# Editing a minibinder against a DUF1349 protein

The starting design was a 90-residue minibinder set against a DUF1349 domain-containing protein from Alphaproteobacteria.

Target sequence: MKLENLIDFEWLNEPENVNFADKEIRLVANANTDFWQALHHQIKKDNAHFFYKKTEGNFSFVVKWRFENTTPFKQCGIMARIDERNWFKASLLSKDENSPEIGTCLTVQGYSDWAGAMLSDMPNEIFYKLERRGDDFVCYYSLDGQTYIRLRQFYLRGVESEIKIGAYLASPQNESFEAVLDEIDFA

Starting binder sequence: SKELEKFMEQLEYKGVEIEVEENSITATFYYQPKNPKWKLNLRDFLALQEEVREAEAELKEAGFNIEEIELSVALVDGKLIIVIEVIFKQ

The predicted pose of the binder on its target:
């Protein structure tokens, strides 16, 4: 990863610890952070960390994460966001070492969902790809950077307007989470 | 350079680790910001990294047996540490 290509990226909720090396960024998600909206239960979490650029039109966007342990529910993934109430995220969301799960959340007008699938093993690195064609999006993941598996096709309410695209991380329980962002590719 | 010297004036030296291998010697220097609330943003990191690369090239041109000089930031025991790694050829 060439860090100079990230100079136009911004933070939503910058984490307390952002550490640079030649080809990677080491990040620590603050404890008690998430992106989750359940307005019908009066629940709003929008304090997780999002490193993004603004873009218009079609794109292909890839992020790679490395980590030691994502249990419980520690997240590092990919996000497309219009605003607080309208966004998409994909990440691992594993309860424990026997429950490796990957999934997606599409939030529309403050109502989040979750669609997940079990993995066979706990990974220690993962790639996410998000492609946009008009208002249509497709998200993929890869464990090796070569074979991509589709997670979800979706709409995100768009009128050819600007969208924020980037990497996100969160730690919903009362402990922090360290992860390494070592690839961002935008085309 | 003046920019690299100015940056280093904001740091407190904390120590060095030396690793000797068959074909190389690696010296890893550790510094802390004098101001514990100071943060190095990406733009300033990239500018300083360029200054380090220029210093590396100058030292190689001057005949020093340096393979690489790297600047990074690390978190050690909850504290920001500025790391300068110098790799020498043997």
């Amino acid at each position: 990863m060439k860090l100079e290509n990230l100079i136009d990226f911004e933070w939503l909720n910058e984490p307390e610890n952002v550490n640079f090396a030649d080809k990677e960024i080491r990040l620590v998600a603050n404890a008690n952070t998430d992106f989750w909206q359940a307005l019908h239960h009066q629940i709003k979490k929008d304090n997780a960390h999002f490193f993004y650029k603004k873009t218009e039109g079609n794109f292909s966007f890839v992020v790679k994460w490395r980590f030691e342990n994502t249990t419980p529910f520690k997240q590092c993934g990919i996000m497309a966001r219009i605003d607080e109430r309208n966004w998409f995220k994909a990440s691992l969301l594993s309860k424990d070492e026997n429950s490796p799960e990957i999934g997606t959340c599409l939030t529309v007008q403050g109502y989040s969902d979750w669609a997940g699938a079990m993995l066979s093993d706990m990974p220690n690195e993962i790639f996410y790809k998000l492609e946009r064609r008009g208002d249509d999006f497709v998200c993929y993941y890869s464990l090796d950077g070569q074979t991509y598996i589709r997670l979800r096709q979706f709409y995100l309410r768009g009128v050819e307007s600007e969208i924020k695209i980037g990497a996100y991380l969160a730690s919903p329980q009362n402990e922090s989470f360290e992860a390494v962002l070592d690839e961002i590719d935008f085309a | 350079s003046k920019e690299l010297e100015k940056f280093m004036e904001q740091l407190e030296y904390k120590g060095v680790e030396i690793e000797v291998e068959e074909n190389s010697i690696t010296a890893t220097f550790y510094y802390q910001p004098k101001n514990p609330k100071w943060k190095l943003n990406l733009r300033d990191f990239l500018a300083l990294q360029e200054e380090v690369r220029e210093a590396e090239a100058e030292l190689k041109e001057a005949g020093f047996n340096i393979e690489e000089i790297e600047l990074s930031v690390a978190l050690v025991d909850g504290k920001l540490i500025i790391v300068i790694e110098v790799i020498f050829k043997q």

The binder's second helix laid L42, R43, F45 and L46 over a largely hydrophobic target patch around L3, L6, I7 and F20. Its third strand ran beside the target's N17 to A21, with a backbone hydrogen bond between binder V73 and target F20. At the edges, binder Q49 hydrogen-bonded to target D22, and binder K39 to the backbone of target E16.

All structures and outcomes here were computed, and none was checked by experiment. Each candidate was compared with the baseline, the best design up to that point. Every edit was in the binder.

## 1. F45→D

F45→D was predicted to be deleterious. The helix 2 phenylalanine had covered target L3, F20 and A21, and with aspartate the complex could not be modelled reliably. Burying a charge against those nonpolar side chains was probably costly.

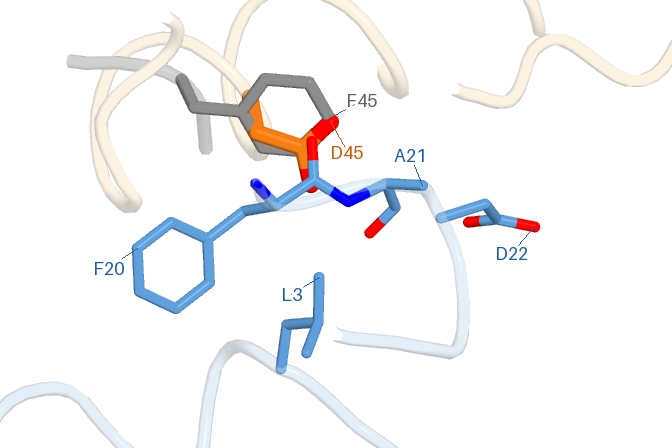
F45→D beside target L3, F20, A21 and D22, with the old side chain gray, the new one orange and target residues blue. The close-ups each come from a single predicted structure, whose polar contacts are dashed; the discussion ignores those that don't recur across predictions.

## 2. A74→V

A74→V, in strand 3, was predicted to be neutral. Alanine and valine both only grazed target N19, so the extra methyl groups apparently found little to do. The baseline kept alanine.

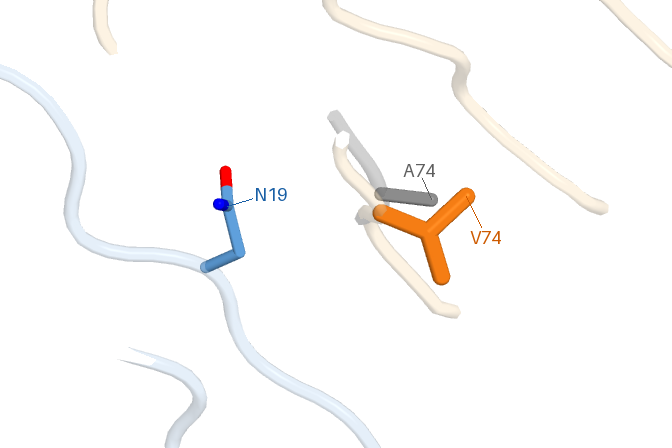
A74→V next to target N19.

## 3. L80→V

With L80→V the modelled interaction got stronger, and this became the baseline. The strand 4 leucine had brushed target N19, while valine made no consistent contact, so the benefit was probably indirect. Binder L40 now met target F20, A74 settled against target N19, and L75 shifted from target N17 to E16. Binder E70 also no longer sat near the like-charged target D22.

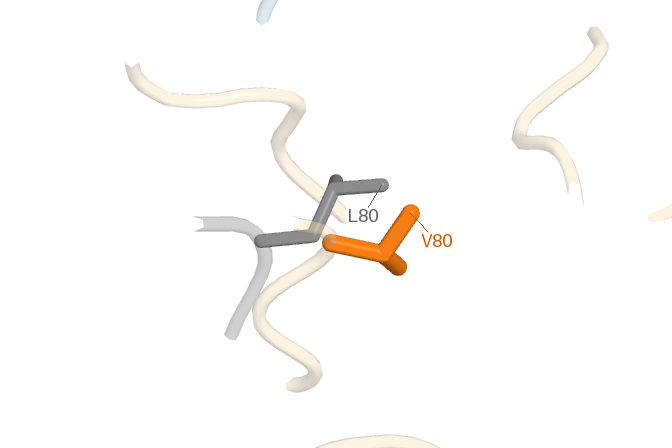
L80→V, with the old binder laid onto the new pose and no target residue close enough to draw.

## 4. N41→Q

N41→Q was inferior by the score. Both amides made only glancing contact with target F20 from this loop position, which left the decline unexplained.

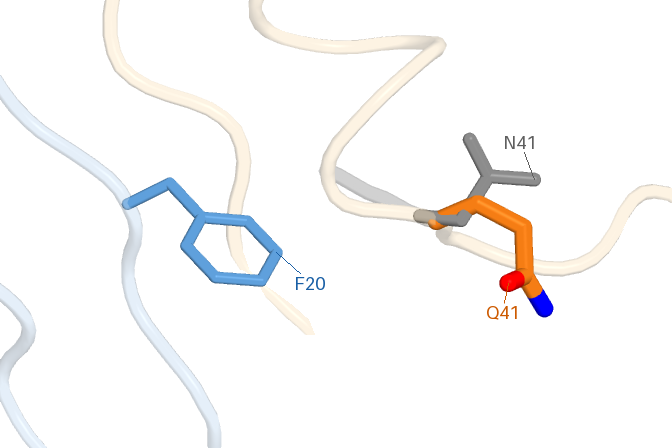
N41→Q near target F20.

## 5. L42→F

L42→F was predicted to diminish binding. Leucine had nestled among target L3, L6, I7 and F20, whereas the phenylalanine version had no dependable placement. A rigid ring may have suited this patch less well, despite being hydrophobic too.

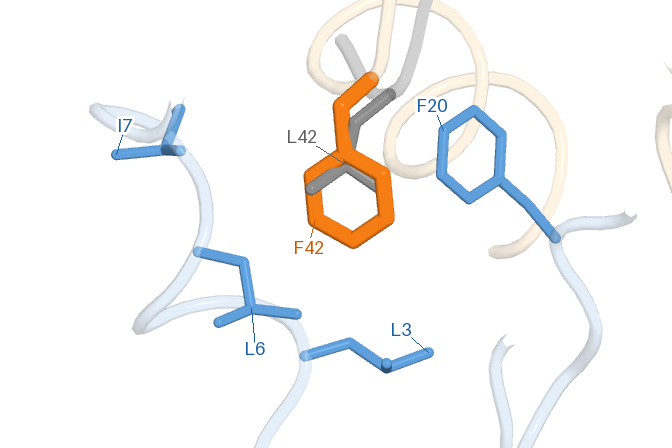
L42→F among target L3, L6, I7 and F20.

## 6. N41→K and S72→E

Together, N41→K and S72→E were predicted to boost binding, and both were carried forward. Lysine, like the asparagine, only skimmed target F20. In strand 3, glutamate kept serine's contact with target A21 and added a hydrogen bond to target N19 and a salt bridge with target R26. Binder L75 also reached target E14. The longer acidic side chain offered a plausible explanation, but this pairing could not separate the two edits.

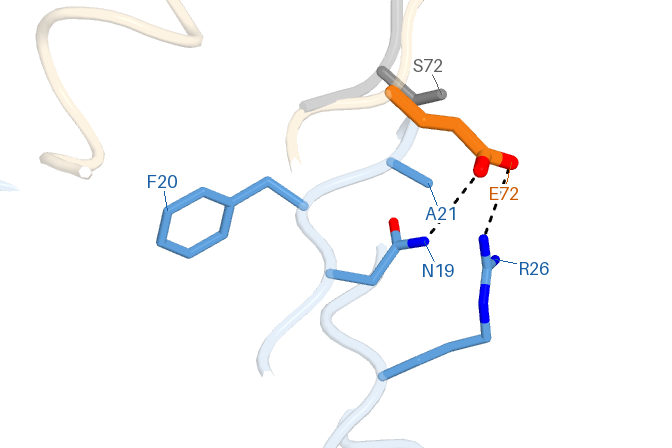
S72→E with target N19, F20, A21 and R26.

## 7. F45→L and L46→V

The modelled interaction weakened with F45→L and L46→V. Valine preserved position 46's contacts with target L3 and E4, but leucine at 45 hardly reached target L3 and F20 and lost A21. Binder L40 left target F20, L42 left target L3, and Q49 lost its bond to target D22. New contacts from binder E70 to the target D22 backbone and from L75 to target V18 apparently did not make up for the looser helix.

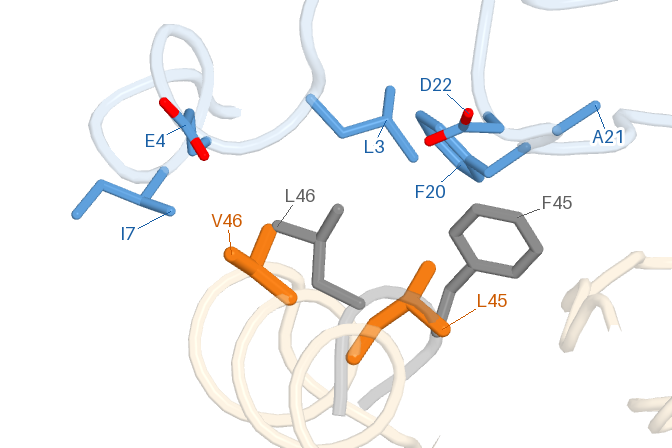
L46→V and F45→L facing target L3, E4, I7, F20, A21 and D22.

## 8. F45→L and D77→E

F45→L with D77→E was predicted to be strongly deleterious, and no reliable complex emerged. Besides the ring's contacts at 45, the baseline had hydrogen bonds from the backbone of loop residue D77 to target E16 and N17. Glutamate would have kept a negative charge near E16, but either edit could have caused the decline.

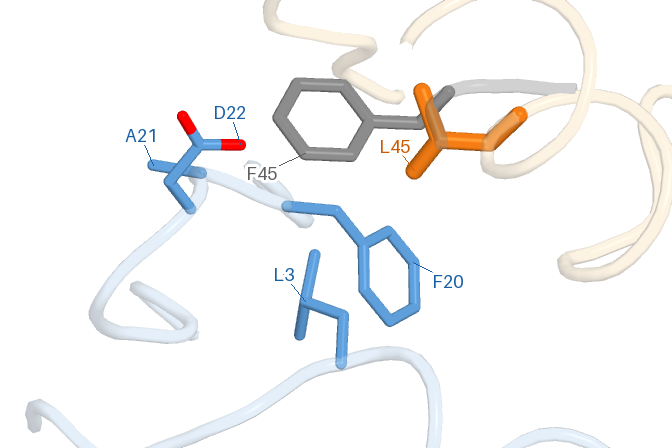
F45→L beside target L3, F20, A21 and D22.

## 9. L46→I

L46→I was far inferior by the score. Isoleucine still lay against target L3 and E4, though binder E72 lost its salt bridge with target R26. Branching close to the backbone suits a helix less well and may have shifted the fit, but the contacts hardly accounted for so large a drop.

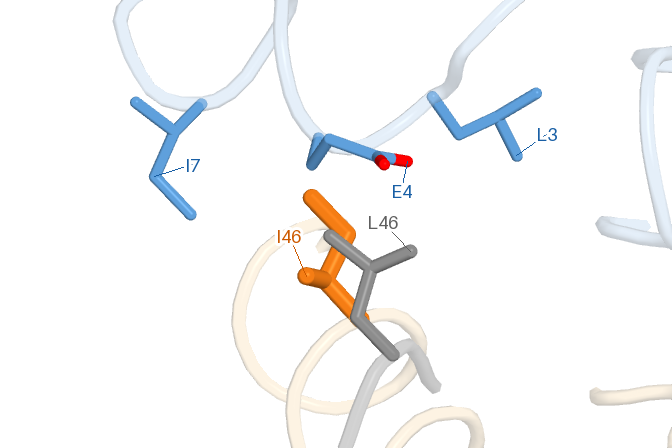
L46→I against target L3, E4 and I7.

## 10. E72→L

A large loss of binding was predicted for E72→L, which left the binder's position uncertain. Leucine might have covered target A21, but it could not replace glutamate's hydrogen bond to target N19 or its charge pairing with R26. The site seemed to favor a carboxylate.

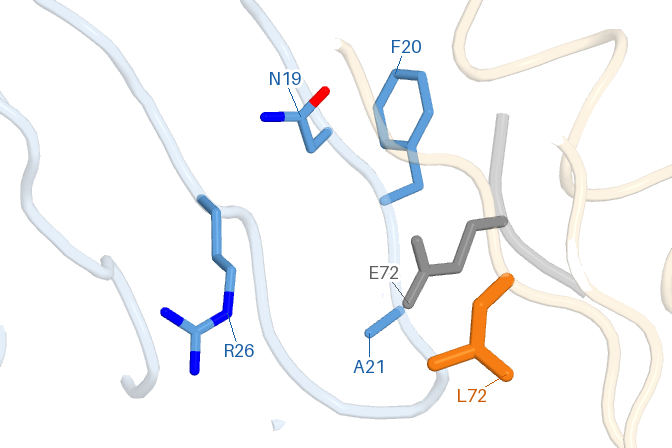
E72→L near target N19, F20, A21 and R26.

## 11. L42→F and R43→L

The pair L42→F and R43→L made the modelled interaction much weaker. This time phenylalanine retained leucine's contacts with target L3, L6 and F20, and the new leucine touched target I7 as arginine had. Binder E72 lost its bridge to target R26. L42→F had already been unfavorable alone, so the part played by R43→L was unclear.

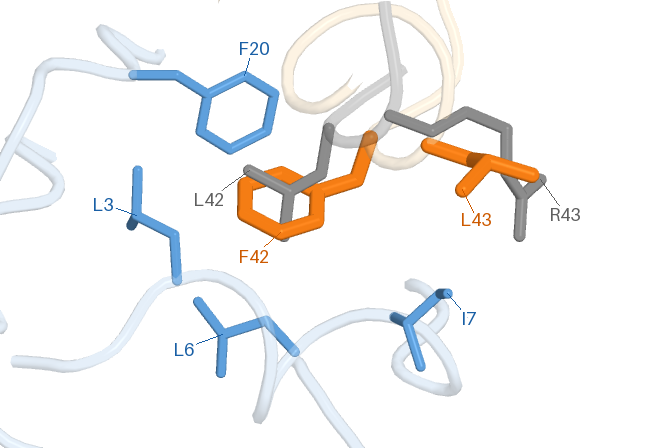
L42→F and R43→L with target L3, L6, I7 and F20.

## 12. L40→I and F45→L

Combining L40→I with F45→L was predicted to diminish binding sharply, and gave no trustworthy arrangement. Both original side chains had rested on target F20, one from a loop and one from helix 2. Reshaping them together may have spoiled the fit around that ring.

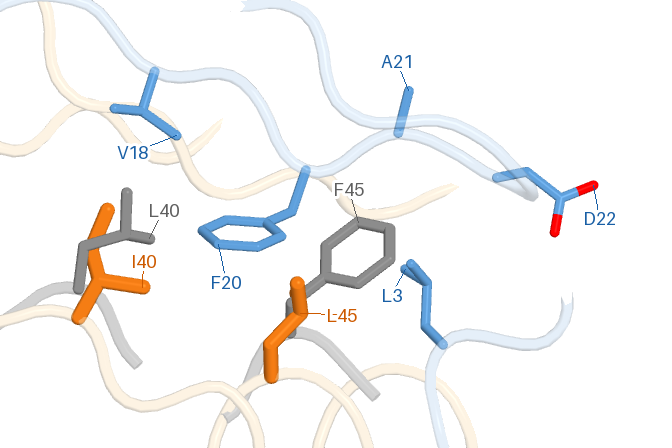
F45→L and L40→I around target L3, V18, F20, A21 and D22.

## 13. L71→V and E72→N

L71→V plus E72→N came out far inferior by the score, without a credible docked model. L71 had only brushed target F20 and A21. Asparagine could form hydrogen bonds in principle, but lacked glutamate's reach and its charge for target R26. That fitted the result for E72→L, although valine may have contributed.

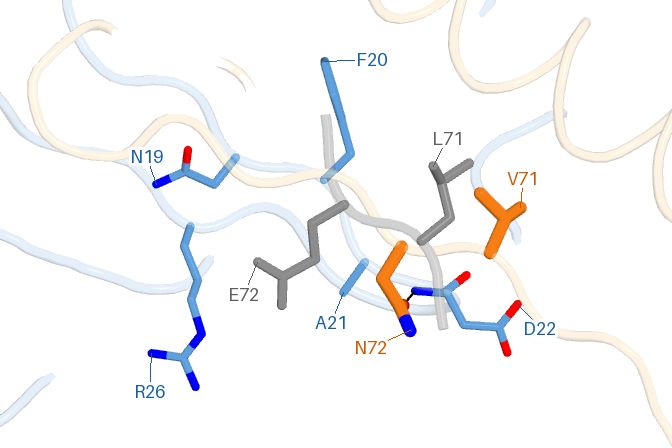
E72→N and L71→V beside target N19, F20, A21, D22 and R26.

## 14. R43→W

R43→W was predicted to be highly deleterious. Tryptophan met target I7 just as arginine had, while binder E72 lost target R26 and L75 lost target E14. The bulky ring gained no new partner and may have nudged the whole binder.

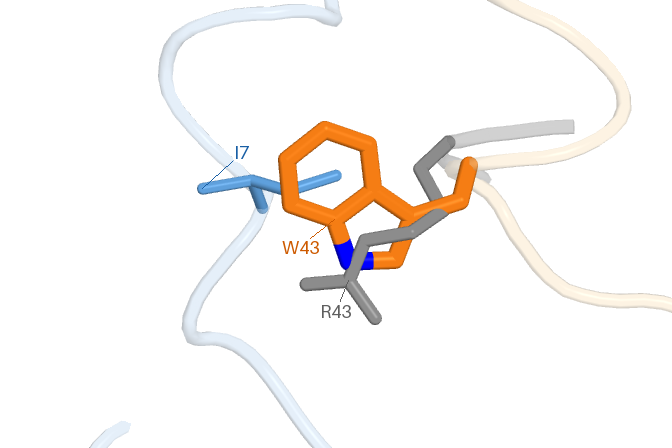
R43→W against target I7.

## 15. F45→V and D77→L

F45→V with D77→L left predicted binding about unchanged, and neither was kept. Valine touched only target F20. Leucine at 77 kept the backbone bond to target N17, but shed both the backbone bond to E16 and the like-charge clash with it. Binder L75 lost target E14. Relief of repulsion may have offset the reduced helix contact; in any case, a ring at 45 was not indispensable here.

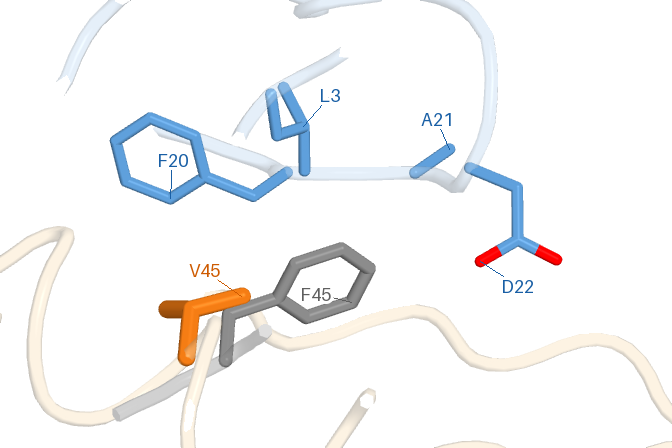
F45→V near target L3, F20, A21 and D22.

## 16. L75→Y

For L75→Y, the modelled interaction was much weaker and the placement unreliable. Leucine had leaned on target E14 and E16 while its backbone paired with target V18. Tyrosine may have been too large to let the strands lie together.

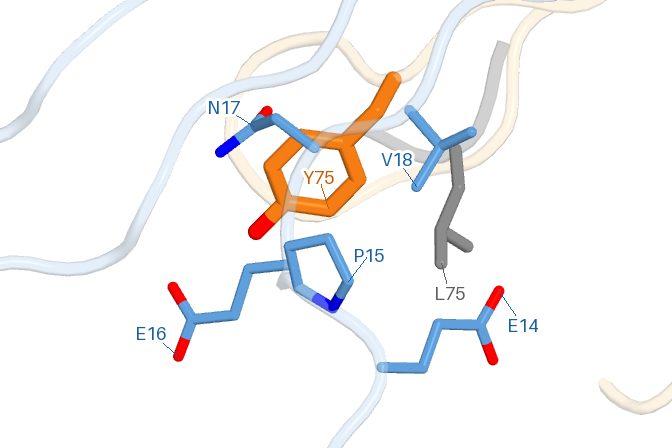
L75→Y, laid onto the earlier design's pose, beside target E14 through V18.

## 17. R43→Y

R43→Y was predicted to reduce binding. Tyrosine maintained the contact with target I7, and binder L75 lost target E14. As with tryptophan, an aromatic ring seemed to add nothing, and it removed a positive charge facing a target with many acidic residues.

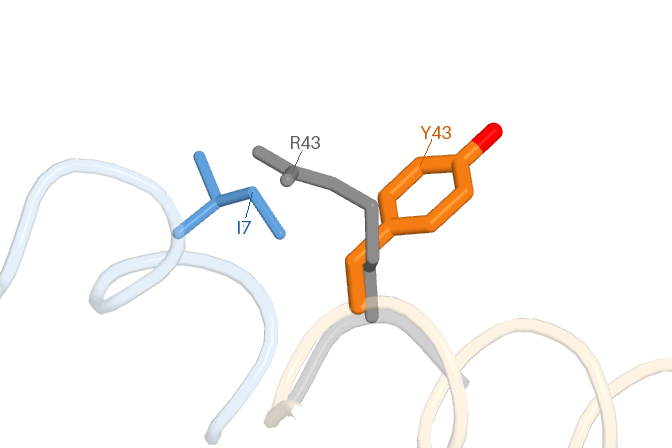
R43→Y against target I7.

## 18. V76→K

V76→K was predicted to be strongly beneficial and became the baseline. At the end of strand 3, valine had grazed target E16 and N17, and lysine merely grazed N17. The gains lay elsewhere: binder K39 met target E14, K41 formed a salt bridge with E14, and R53 formed one with target E4. These came despite losing the E72 bridge to target R26, the L75 contact with target E14 and the D77 backbone bond to target E16. Added positive charge may have favored a slightly different seating against these acidic residues.

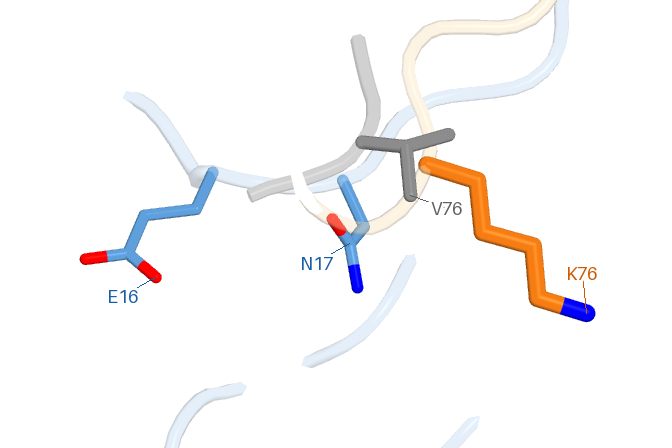
V76→K near target E16 and N17.

## The final design and what this target wants

The best design overall was candidate 18, carrying N41→K, S72→E, V76→K and L80→V. It was far superior to the start by the score, with a confidently predicted interface.

Final binder sequence: SKELEKFMEQLEYKGVEIEVEENSITATFYYQPKNPKWKLKLRDFLALQEEVREAEAELKEAGFNIEEIELEVALKDGKVIIVIEVIFKQ

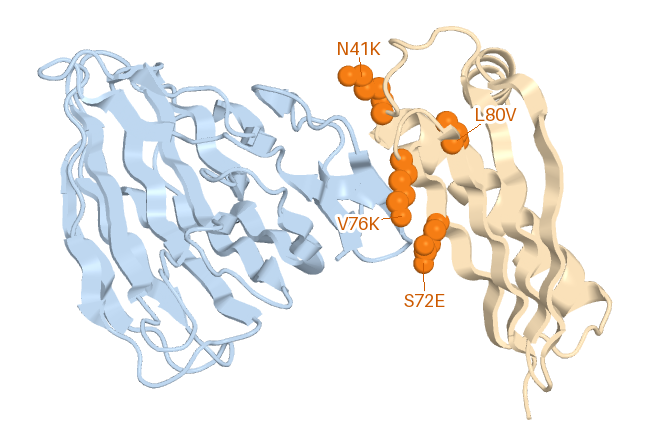
The final complex, with the target pale blue, the binder pale orange and side chains that differ from the start as orange spheres.

The predictions favored a hydrophobic center, with binder L40, L42, F45 and L46 covering target L3, L6, V18 and F20. Leucine was preferred at 42 and 46, and phenylalanine was the safest choice at 45, although valine was tolerated alongside D77→L.

Next to that center, they favored backbone pairing of binder V73 and L75 with target F20 and V18, flanked by hydrogen bonds from Q49 and L71 to target D22 and from D77 to target N17. Glutamate suited position 72, still bonding to target N19 after its salt bridge had gone. Around the rim, the predictions favored positive charge: K41 for target E14, R53 for target E4, and lysine at 76. That lysine, like valine at 80, seemed to act indirectly.

The changes to avoid, on these predictions, were aspartate at 45, aromatic rings at 42, 43 or 75, isoleucine at 46, and leucine at 72. Leucine at 45 and asparagine at 72 also looked risky, though they were only tried in combination with other edits.